The target is a sulfotransferase family protein from the Rhizobium/Agrobacterium group. The site considered here combines two helical segments with neighboring loops, and mixes hydrophobic side chains with positively charged ones.

Target sequence: MLRRWDSAITSKGGTMTVVAPNFVFVHVPKSAGRSITRVLGGETQGVPTHTPYTKLANFGIDKRFSFGFVRNPWDRMVSLYSFLCQKRLQAYECPDYQQYIRDIGFKAWLLEDEYYSRHDEHWPDEALPPLQRRSQLFWLSGCDFIGKIENINSDFRHIRKRIGLKPTLMERLRLTSPVPKKNSSKRGNYTRYFDEETRAFVEAHFQEEIRVFNYTFGS

Starting minibinder, 68 residues: MRYRVYDLGDGEKIIVLADTPYDGEAVRDAFGDIVPVRSFVEELDLSDEQWEEYKRDYRERLERLRRR

A model of the two together, with the target as the first chain:
């Protein structure tokens, strides 16, 4: 008997809404949150992780420059699966669930109706799809600027200019990029996780963000 | 003055004085801590002002990593 599982997405550091006097970073789960927060500084200031744009007014921060990042939805599904399989997730992991999704593999997990908890503490989630079915537009619609992870350095330069964050000396000397990429080849290129059925499944379930951001499989 | 850039992996690099001993595995960073490195990148000149700016940037980087 398969069970619904609680969400493994946590409010721990490295994946947070970043708030500053002049900006707010809206953090979509598995869309560059860790990389961006490493270079931003700033604090959460009591704002829940993954607060969508539409809820920023609840915290008095809706009038600031808002930005976030969108990710290729096929790539994002692989990132989410890989994250859930990581043994070092302790506080919110269900070890039986982790073993289960490792055993059935990515395809079965992607197509499976059994998934994360639908609950978010700060908004009604009974009407919201689980994370593996939830459009990134849920978080990002209304933001002043939406960057693409695939263009992260270029888009972050624009953001940094808007928020007045100066490049480091090493960046000006071209010794590092604005958002240093943490490369891991453990999972390889995301396309190798897909066949025609799984590729079409993601295309069908994330149609709007694919159209709005002009994503293609393999990009 | 002359400085050397080392690649730490994970997209990170550091700068140290060019005469800093390098045993092929680690170097002592600007604040005296032993840091594993992956490879030497290049040697360059920095003004005293640039070196002080780098040290401020690097200290801030270390502080952000501790907060996470």
């Amino acid at each position: 008997m398969l069970r619904r599982w609680d969400s493994a997405i946590t409010s721990k550091g490295g994946t947070m809404t970043v708030v500053a006097p002049n900006f707010v970073f809206v953090h979509v789960p598995k869309s560059a949150g860790r990389s961006i927060t490493r270079v931003l500084g700033g604090e959460t200031q009591g704002v829940p992780t993954h607060t969508p744009y539409t809820k920023l007014a609840n915290f008095g921060i809706d009038k600031r420059f808002s930005f976030g990042f969108v990710r290729n939805p096929w790539d994002r599904m692989v990132s989410l699966y890989s994250f859930l399989c990581q043994k070092r997730l302790q506080a919110y992991e269900c070890p039986d669930y982790q073993q289960y999704i490792r055993d059935i593999g990515f395809k079965a997990w992607l197509l499976e109706d059994e998934y994360y908890s639908r609950h978010d503490e700060h908004w009604p989630d009974e009407a919201l799809p689980p994370l593996q079915r939830r459009s990134q537009l849920f978080w990002l619609s209304g933001c002043d600027f939406i960057g693409k992870i695939e263009n992260i350095n270029s888009d972050f330069r624009h953001i940094r200019k808007r928020i007045g964050l100066k490049p480091t000396l090493m960046e000006r000397l071209r010794l590092t990029s604005p958002v240093p990429k943490k490369n891991s080849s453990k999972r390889g290129n995301y396309t190798r996780y897909f066949d025609e059925e799984t590729r079409a499944f993601v295309e069908a379930h994330f149609q709007e963000e694919i159209r709005v951001f002009n994503y293609t499989f393999g990009s | 003055m002359r400085y050397r850039v080392y690649d730490l992996g994970d997209g990170e690099k550091i700068i140290v004085l060019a005469d800093t001993p390098y045993d092929g595995e680690a170097v002592r960073d600007a604040f005296g801590d032993i840091v594993p490195v992956r490879s030497f990148v290049e040697e360059l000149d920095l003004s005293d002002e640039q070196w002080e700016e780098y040290k401020r940037d690097y200290r801030e980087r270390l502080e952000r990593l501790r907060r996470r």

The binder's strands rest against target Met170 and Leu175, while its helix runs from target Leu169 and Arg172 toward target Arg34 and Arg38. All structures and binding outcomes here are computed predictions, not measurements. Mutations always refer to the binder, and because they come in groups, no single one can be assigned the result.

## Design 1: Lys13Ile/Glu53Gln/Arg68Lys

Binder Lys13 lies against target Leu175 and hydrogen-bonds to its backbone. Glu53 touches target Leu169 and forms a salt bridge with Arg172, while binder Arg68 sits near the like-charged target Arg34.

The variant looks like a far worse binder than the starting design in the prediction. It has no reliable placement on the target. Losing both the hydrogen bond and the salt bridge is a plausible cause, and lysine leaves the charge at position 68 unchanged.

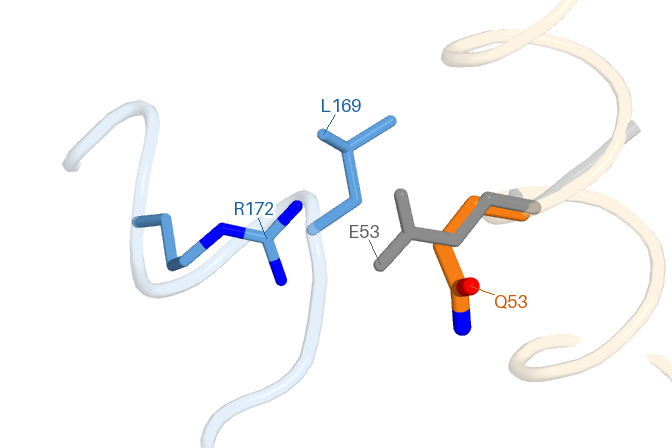
Glu53Gln is overlaid on the earlier pose, with the old side chain gray, the new one orange, and target Leu169 and Arg172 blue. Dashes in these pictures mark polar contacts in a single prediction; the text follows the consensus of the predictions, so the two can differ.

## Design 2: Asp10Glu/Lys13Glu/Arg64Phe

Binder Asp10 rests on target Lys182, and binder Lys13 and Arg64 hydrogen-bond to the target backbone at Leu175 and Arg38, respectively.

This variant is predicted to bind much less tightly than the starting design. Its binding position is unresolved, but neither a glutamate nor a phenylalanine side chain can donate those hydrogen bonds, which may contribute.

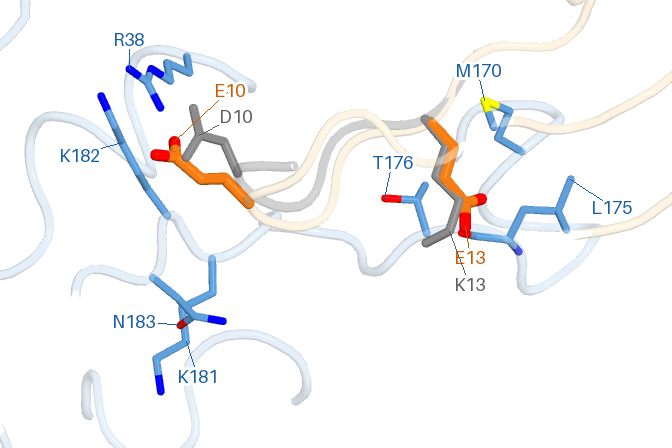
Asp10Glu and Lys13Glu are overlaid on the earlier pose near target Leu175, Lys181 and Lys182.

## Design 3: Val5Leu/Asp10Glu/Lys13Arg

Binder Val5 and Lys13 both contact target Leu175, and Asp10 meets target Lys182.

In silico, affinity declines sharply relative to the starting design, and no dependable complex emerges. Each mutation keeps the chemistry but enlarges the side chain, so crowding is one possible explanation.

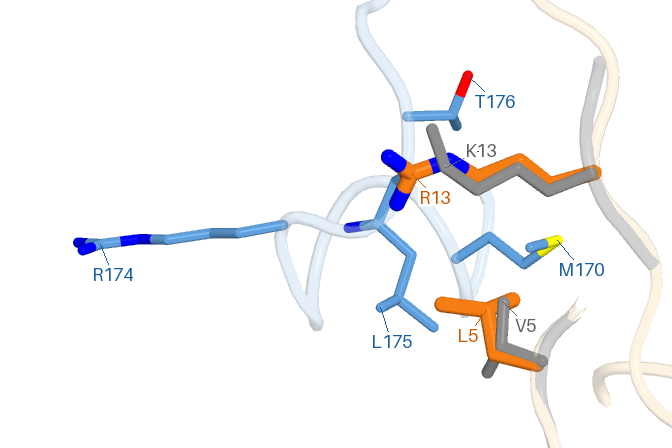
Lys13Arg and Val5Leu are overlaid on the earlier pose beside target Met170 and Leu175.

## Design 4: Lys13Arg/Leu44Met/Arg68Glu

Binder Lys13 bonds to the backbone of target Leu175, Leu44 grazes target Leu173 and Leu175, and Arg68 lies near target Arg34.

As modelled, the variant looks like a worse binder than the starting design. Its contacts cannot be assigned. Glutamate should relieve repulsion from target Arg34, but any such benefit appears insufficient in this combination.

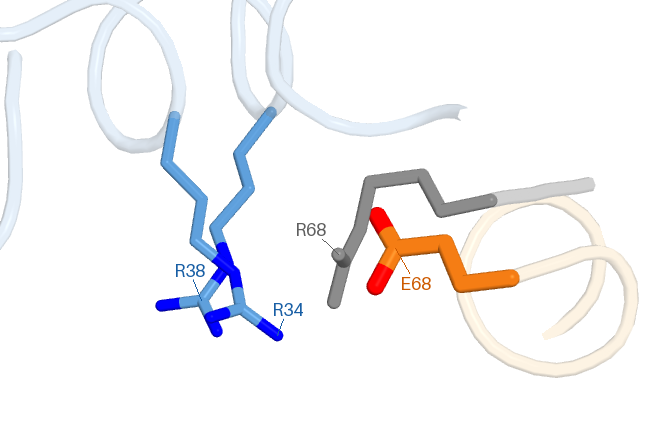
Arg68Glu is overlaid on the earlier pose with target Arg34 and Arg38.

## Design 5: Glu12Trp/Ile14Val/Glu53Lys

Binder Glu12 has no consistent partner, Ile14 brushes target Met170, and Glu53 pairs with target Arg172 while touching Leu169.

The variant is expected to bind far less tightly than the starting design. No clear binding arrangement is found. The charge reversal is a reasonable suspect, since it would turn attraction to target Arg172 into repulsion.

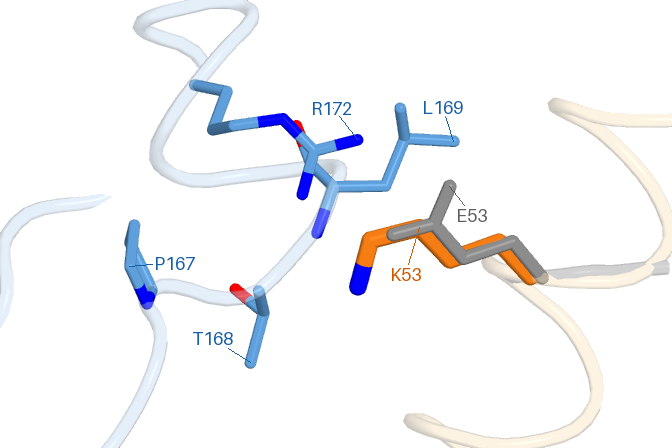
Glu53Lys is overlaid on the earlier pose near target Leu169 and Arg172.

## Design 6: Lys13Asn/Glu53Arg/Arg68Gln

Binder Lys13 supplies the hydrogen bond to target Leu175, Glu53 the salt bridge to target Arg172, and Arg68 a positive charge beside target Arg34.

Computed affinity falls far below that of the starting design, with the binder's placement uncertain. Arg53 would bring a like charge to target Arg172, and Asn13 may be too short to reach the target backbone.

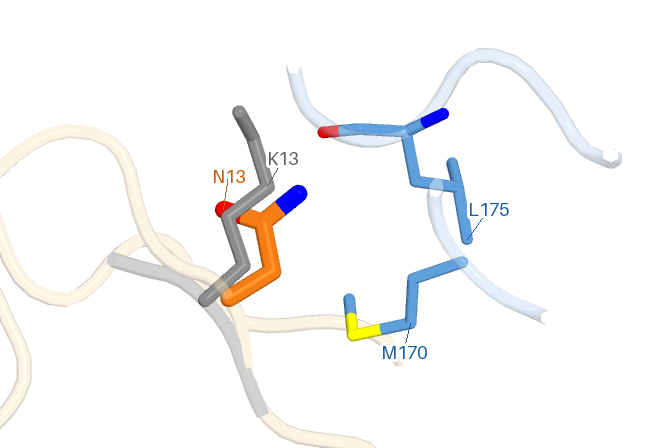
Lys13Asn is overlaid on the earlier pose with target Met170 and Leu175.

## Design 7: Val5Tyr/Gly11Asp/Leu46Ala

Binder Val5 sits against target Leu175. Gly11 skims the target loop at Thr176, Pro180 and Lys181, and Leu46 just reaches target Leu173.

This looks like a much poorer binder than the starting design, and the prediction gives no trustworthy interface. Tyrosine may be too bulky for valine's space, while aspartate restricts a loop that glycine leaves flexible.

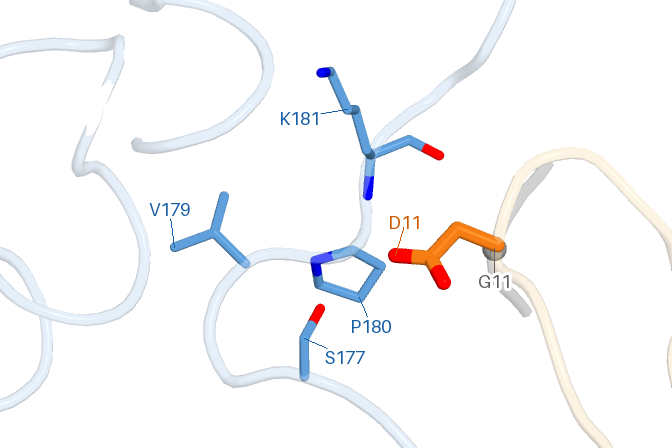
Gly11Asp is overlaid on the earlier pose beside target Ser177, Pro180 and Lys181.

## Design 8: Glu12Ile/Ile15Leu/Tyr54Phe

Binder Ile15 and Tyr54 both press against target Met170, whereas Glu12 makes no lasting contact.

The variant is predicted to hold the target far less tightly than the starting design. Without a reliable complex, the reason is unclear. Even shifting a branch point or removing a hydroxyl might disturb the fit around target Met170.

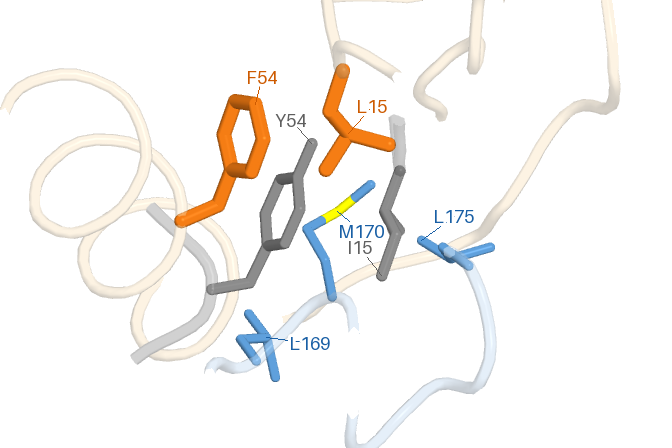
Tyr54Phe and Ile15Leu are shown with target Leu169, Met170 and Leu175.

## Design 9: Gly11Ser/Glu12Lys/Leu44Ile

Binder Gly11 lightly touches the target loop around Pro180, Glu12 has no regular partner, and Leu44 grazes target Leu173 and Leu175.

In silico, affinity drops steeply relative to the starting design, and the new contacts are undetermined. Losing glycine's flexibility could matter, as could adding positive charge near target Lys181.

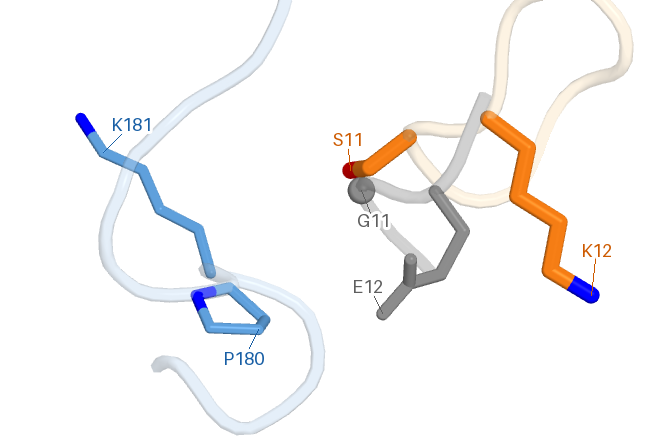
Gly11Ser and Glu12Lys are shown with target Pro180 and Lys181.

## Design 10: Lys13Tyr/Glu53Asp/Asp57Gln

Binder Lys13 engages target Leu175, and Glu53 pairs with target Arg172. Asp57 rests on target Thr168 and hydrogen-bonds to the backbone of Leu169.

The modelled variant looks far worse than the starting design and lacks a well-defined position. Aspartate suits the exposed backbone NH groups at the start of a helix, where target Leu169 sits, so neutral glutamine may be a poor substitute.

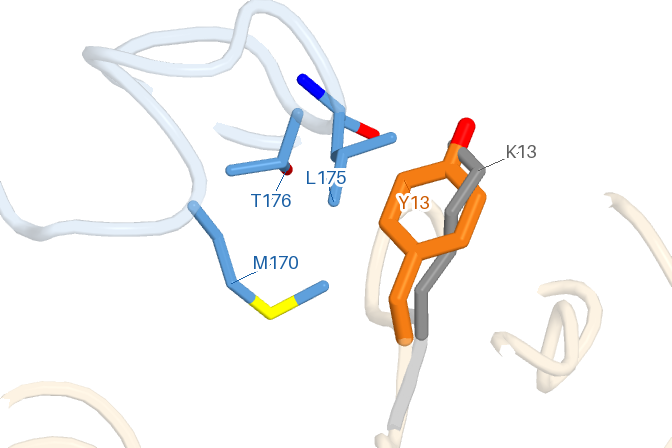
Lys13Tyr is overlaid on the earlier pose near target Met170, Leu175 and Thr176.

## Design 11: Gln50Met/Tyr54Trp/Arg68Tyr

Along the binder helix, Gln50 touches target Leu169, Tyr54 touches target Met170, and Arg68, just past the helix, approaches target Arg34.

The prediction is for weaker binding than with the starting design. No convincing interface forms to explain it, although tryptophan may be too large to pack as tyrosine does.

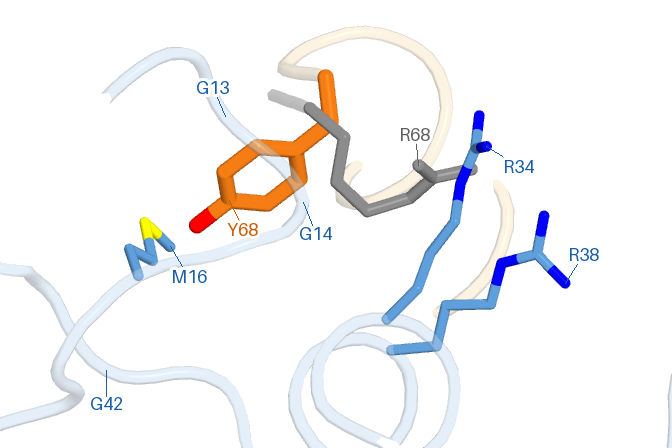
Arg68Tyr is overlaid on the earlier pose among target Met16, Arg34 and Arg38.

## Design 12: Glu42Lys/Leu65Ile/Arg68Ser

Binder Glu42 lies against target Leu175, Leu65 has no steady contact, and Arg68 is close to target Arg34.

In silico, affinity improves over the starting design, making this the best design so far, and all three mutations carry forward. Ile65 now packs against target Arg38, Ser68 brushes target Met16 and Thr37, and Lys42 only grazes target Leu175. The gain plausibly combines new packing with reduced charge repulsion.

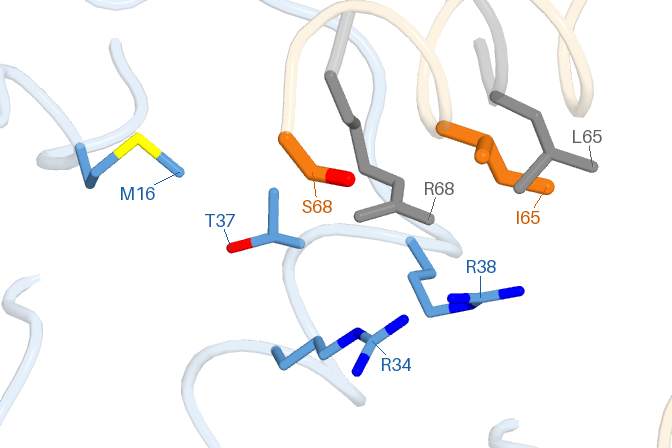
Arg68Ser and Leu65Ile are shown with target Met16, Arg34, Thr37 and Arg38.

## Design 13: Gln50Leu/Trp51Tyr/Asp57Glu

Binder Gln50 contacts target Leu169, Trp51 has no consistent target partner, and Asp57 meets target Thr168 and the Leu169 backbone.

The variant looks like a worse binder than the best design so far in the prediction, and is dropped. Leu50 still touches target Leu169, and Glu57 keeps the hydrogen bond while adding packing on that leucine. Tyr51 remains unengaged. These contacts do not explain the decline.

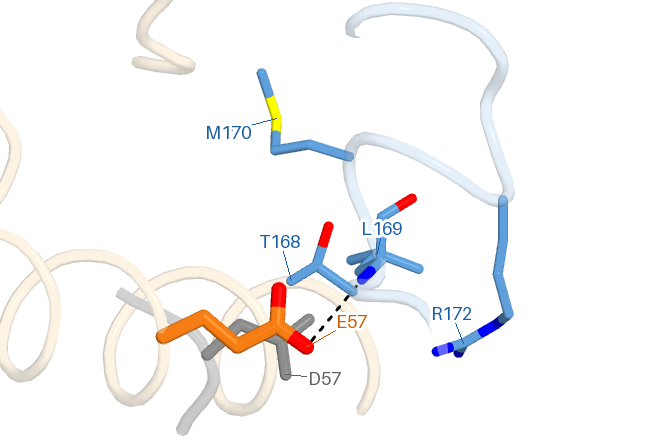
Asp57Glu is shown with target Thr168, Leu169, Met170 and Arg172.

## Design 14: Glu53Asp/Arg64Gln/Arg67Gln

Binder Glu53 contacts target Leu169 and Arg172. Arg64 now lies along target Arg38, Val39 and Leu40, hydrogen-bonding to the backbone of the first and last, and Arg67 skims target Met16 and Gly42.

This variant is expected to bind less tightly than the best design so far, which stays in place. Asp53 keeps the salt bridge but loses target Leu169, Gln64 retains only target Arg38, and Gln67 has no steady contact. Binder Leu46 picks up target Leu169, while binder Arg61 nears the like-charged target Lys182. The shorter side chains probably give up useful reach.

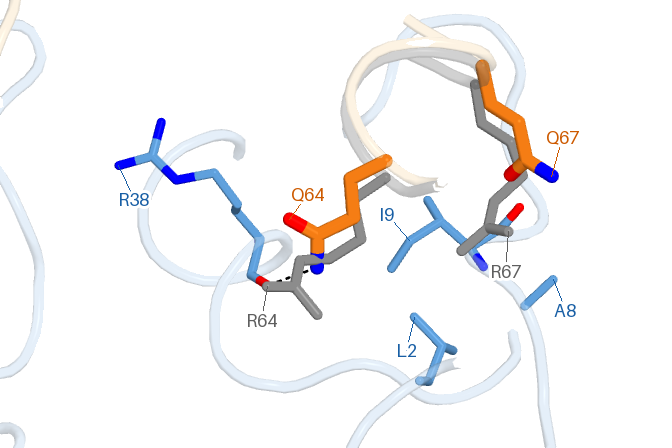
Arg64Gln and Arg67Gln are shown with target Leu2, Ala8, Ile9 and Arg38, the old binder overlaid on the new pose.

## Design 15: Ile15Met/Leu17Pro/Tyr58Arg

Binder Ile15 rests on target Met170, while Leu17 and Tyr58 have no lasting target contacts.

Computed affinity improves over the best design so far, and these mutations are kept. Met15 only brushes target Met170 and Leu175, and Pro17 and Arg58 remain unengaged. Elsewhere, binder Lys42 gains packing on target Leu175 as Val5 loses it, and binder Arg61 hydrogen-bonds to the backbone of target Arg38. The benefit may be indirect, through a shift in how the binder sits.

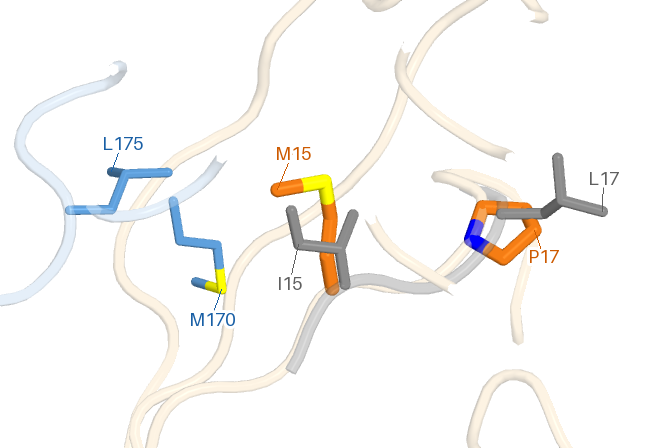
Ile15Met and Leu17Pro are shown with target Met170 and Leu175.

## Design 16: Gly11Leu/Lys42Arg/Tyr54Val

Binder Gly11 skims the target loop around Pro180, Lys42 contacts target Leu175, and Tyr54 lies against target Met170.

As modelled, this looks like a far worse binder than the best design so far, and is discarded. Leu11 reaches target Ser35 and Pro180, Arg42 keeps target Leu175, and Val54 shifts to target Leu169 as binder Val5 meets target Met170. Binder Lys13 loses its hydrogen bond, and Arg64 its packing on target Arg38 and Val39. Added loop bulk and the missing aromatic ring may together unseat the binder.

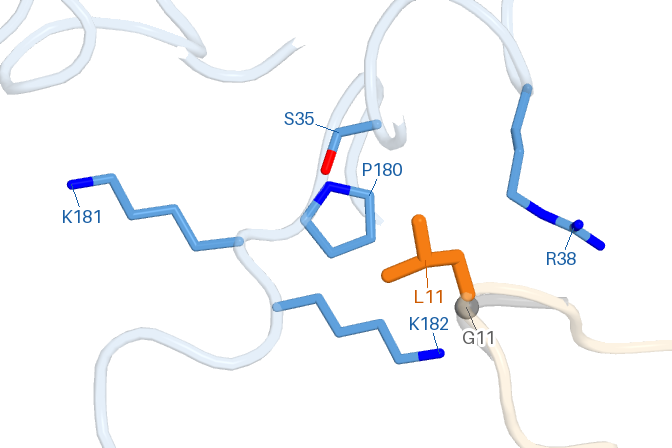
Gly11Leu is shown with target Ser35, Arg38 and Pro180, the old binder overlaid on the new pose.

## Design 17: Glu12Asp/Lys13Ala/Arg61Tyr

Binder Glu12 has no regular partner, while Lys13 and Arg61 hydrogen-bond to the target backbone at Leu175 and Arg38, respectively.

The variant is predicted to bind more tightly than the best design so far, and replaces it. Asp12 rests on target Pro180, Tyr61 packs against target Arg38 and Val39, and Ala13 makes only light contacts. Binder Asp10 and Gly11 gain backbone-to-backbone hydrogen bonds with target Lys181 and Ser177, and Val5 regains target Leu175. Binder Lys42, Gln50 and Arg64 lose packing on target Leu175, Leu169 and Val39, respectively. Smaller side chains at positions 12 and 13 may let the two backbones approach, while tyrosine offers a broad, uncharged face to a positive patch.

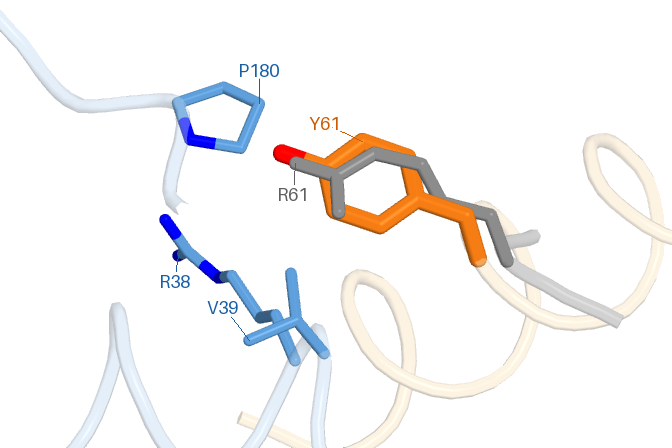
Arg61Tyr is shown with target Arg38, Val39 and Pro180.

## The resulting binder

Design 17 is the best overall, with far better predicted binding than the starting design and a confidently modelled interface. It carries Glu12Asp/Lys13Ala/Ile15Met/Leu17Pro/Glu42Lys/Tyr58Arg/Arg61Tyr/Leu65Ile/Arg68Ser.

Final sequence: MRYRVYDLGDGDAIMVPADTPYDGEAVRDAFGDIVPVRSFVKELDLSDEQWEEYKRDRREYLERIRRS

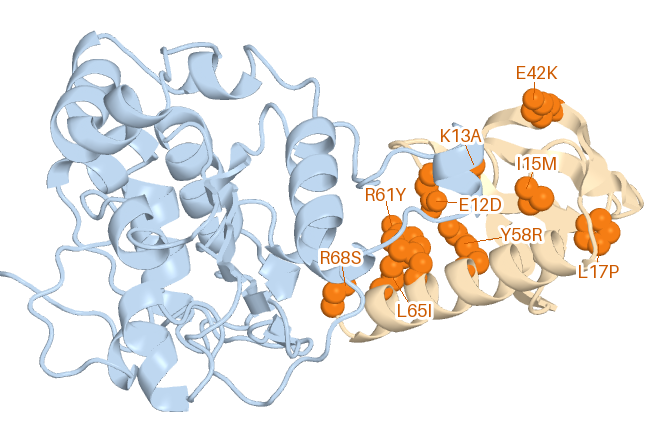
The whole final complex shows the target in pale blue and the binder in pale orange, with side chains that differ from the start as orange spheres.

## What this target wants

The predictions favor a binder that engages three regions, although each preference is inferred from grouped mutations. At the hydrophobic patch, binder Val5 covers target Leu175, and Met15 and Tyr54 both pack against target Met170 in the final complex. Two binder acids border this patch: Glu53 pairs with target Arg172, and Asp57 bonds to the backbone of target Leu169.

Around target Arg38, the favored binder supplies packing from aromatic Tyr61 and branched Ile65, with hydrogen bonds from long Arg64 and small, neutral Ser68. Along the target loop from Ser177 to Lys181, it pairs backbone to backbone through Asp10 and Gly11, followed by compact Asp12 and Ala13. Many variants lacking binder Lys13 fare poorly, yet the final design shows that its hydrogen bond is dispensable in at least one setting.

The predictions argue against adding a side chain at binder position 11, enlarging Val5, or replacing Glu53, Tyr54, Asp57 or Arg64. Every design containing such a change has weaker predicted binding, even when the substitution is chemically conservative.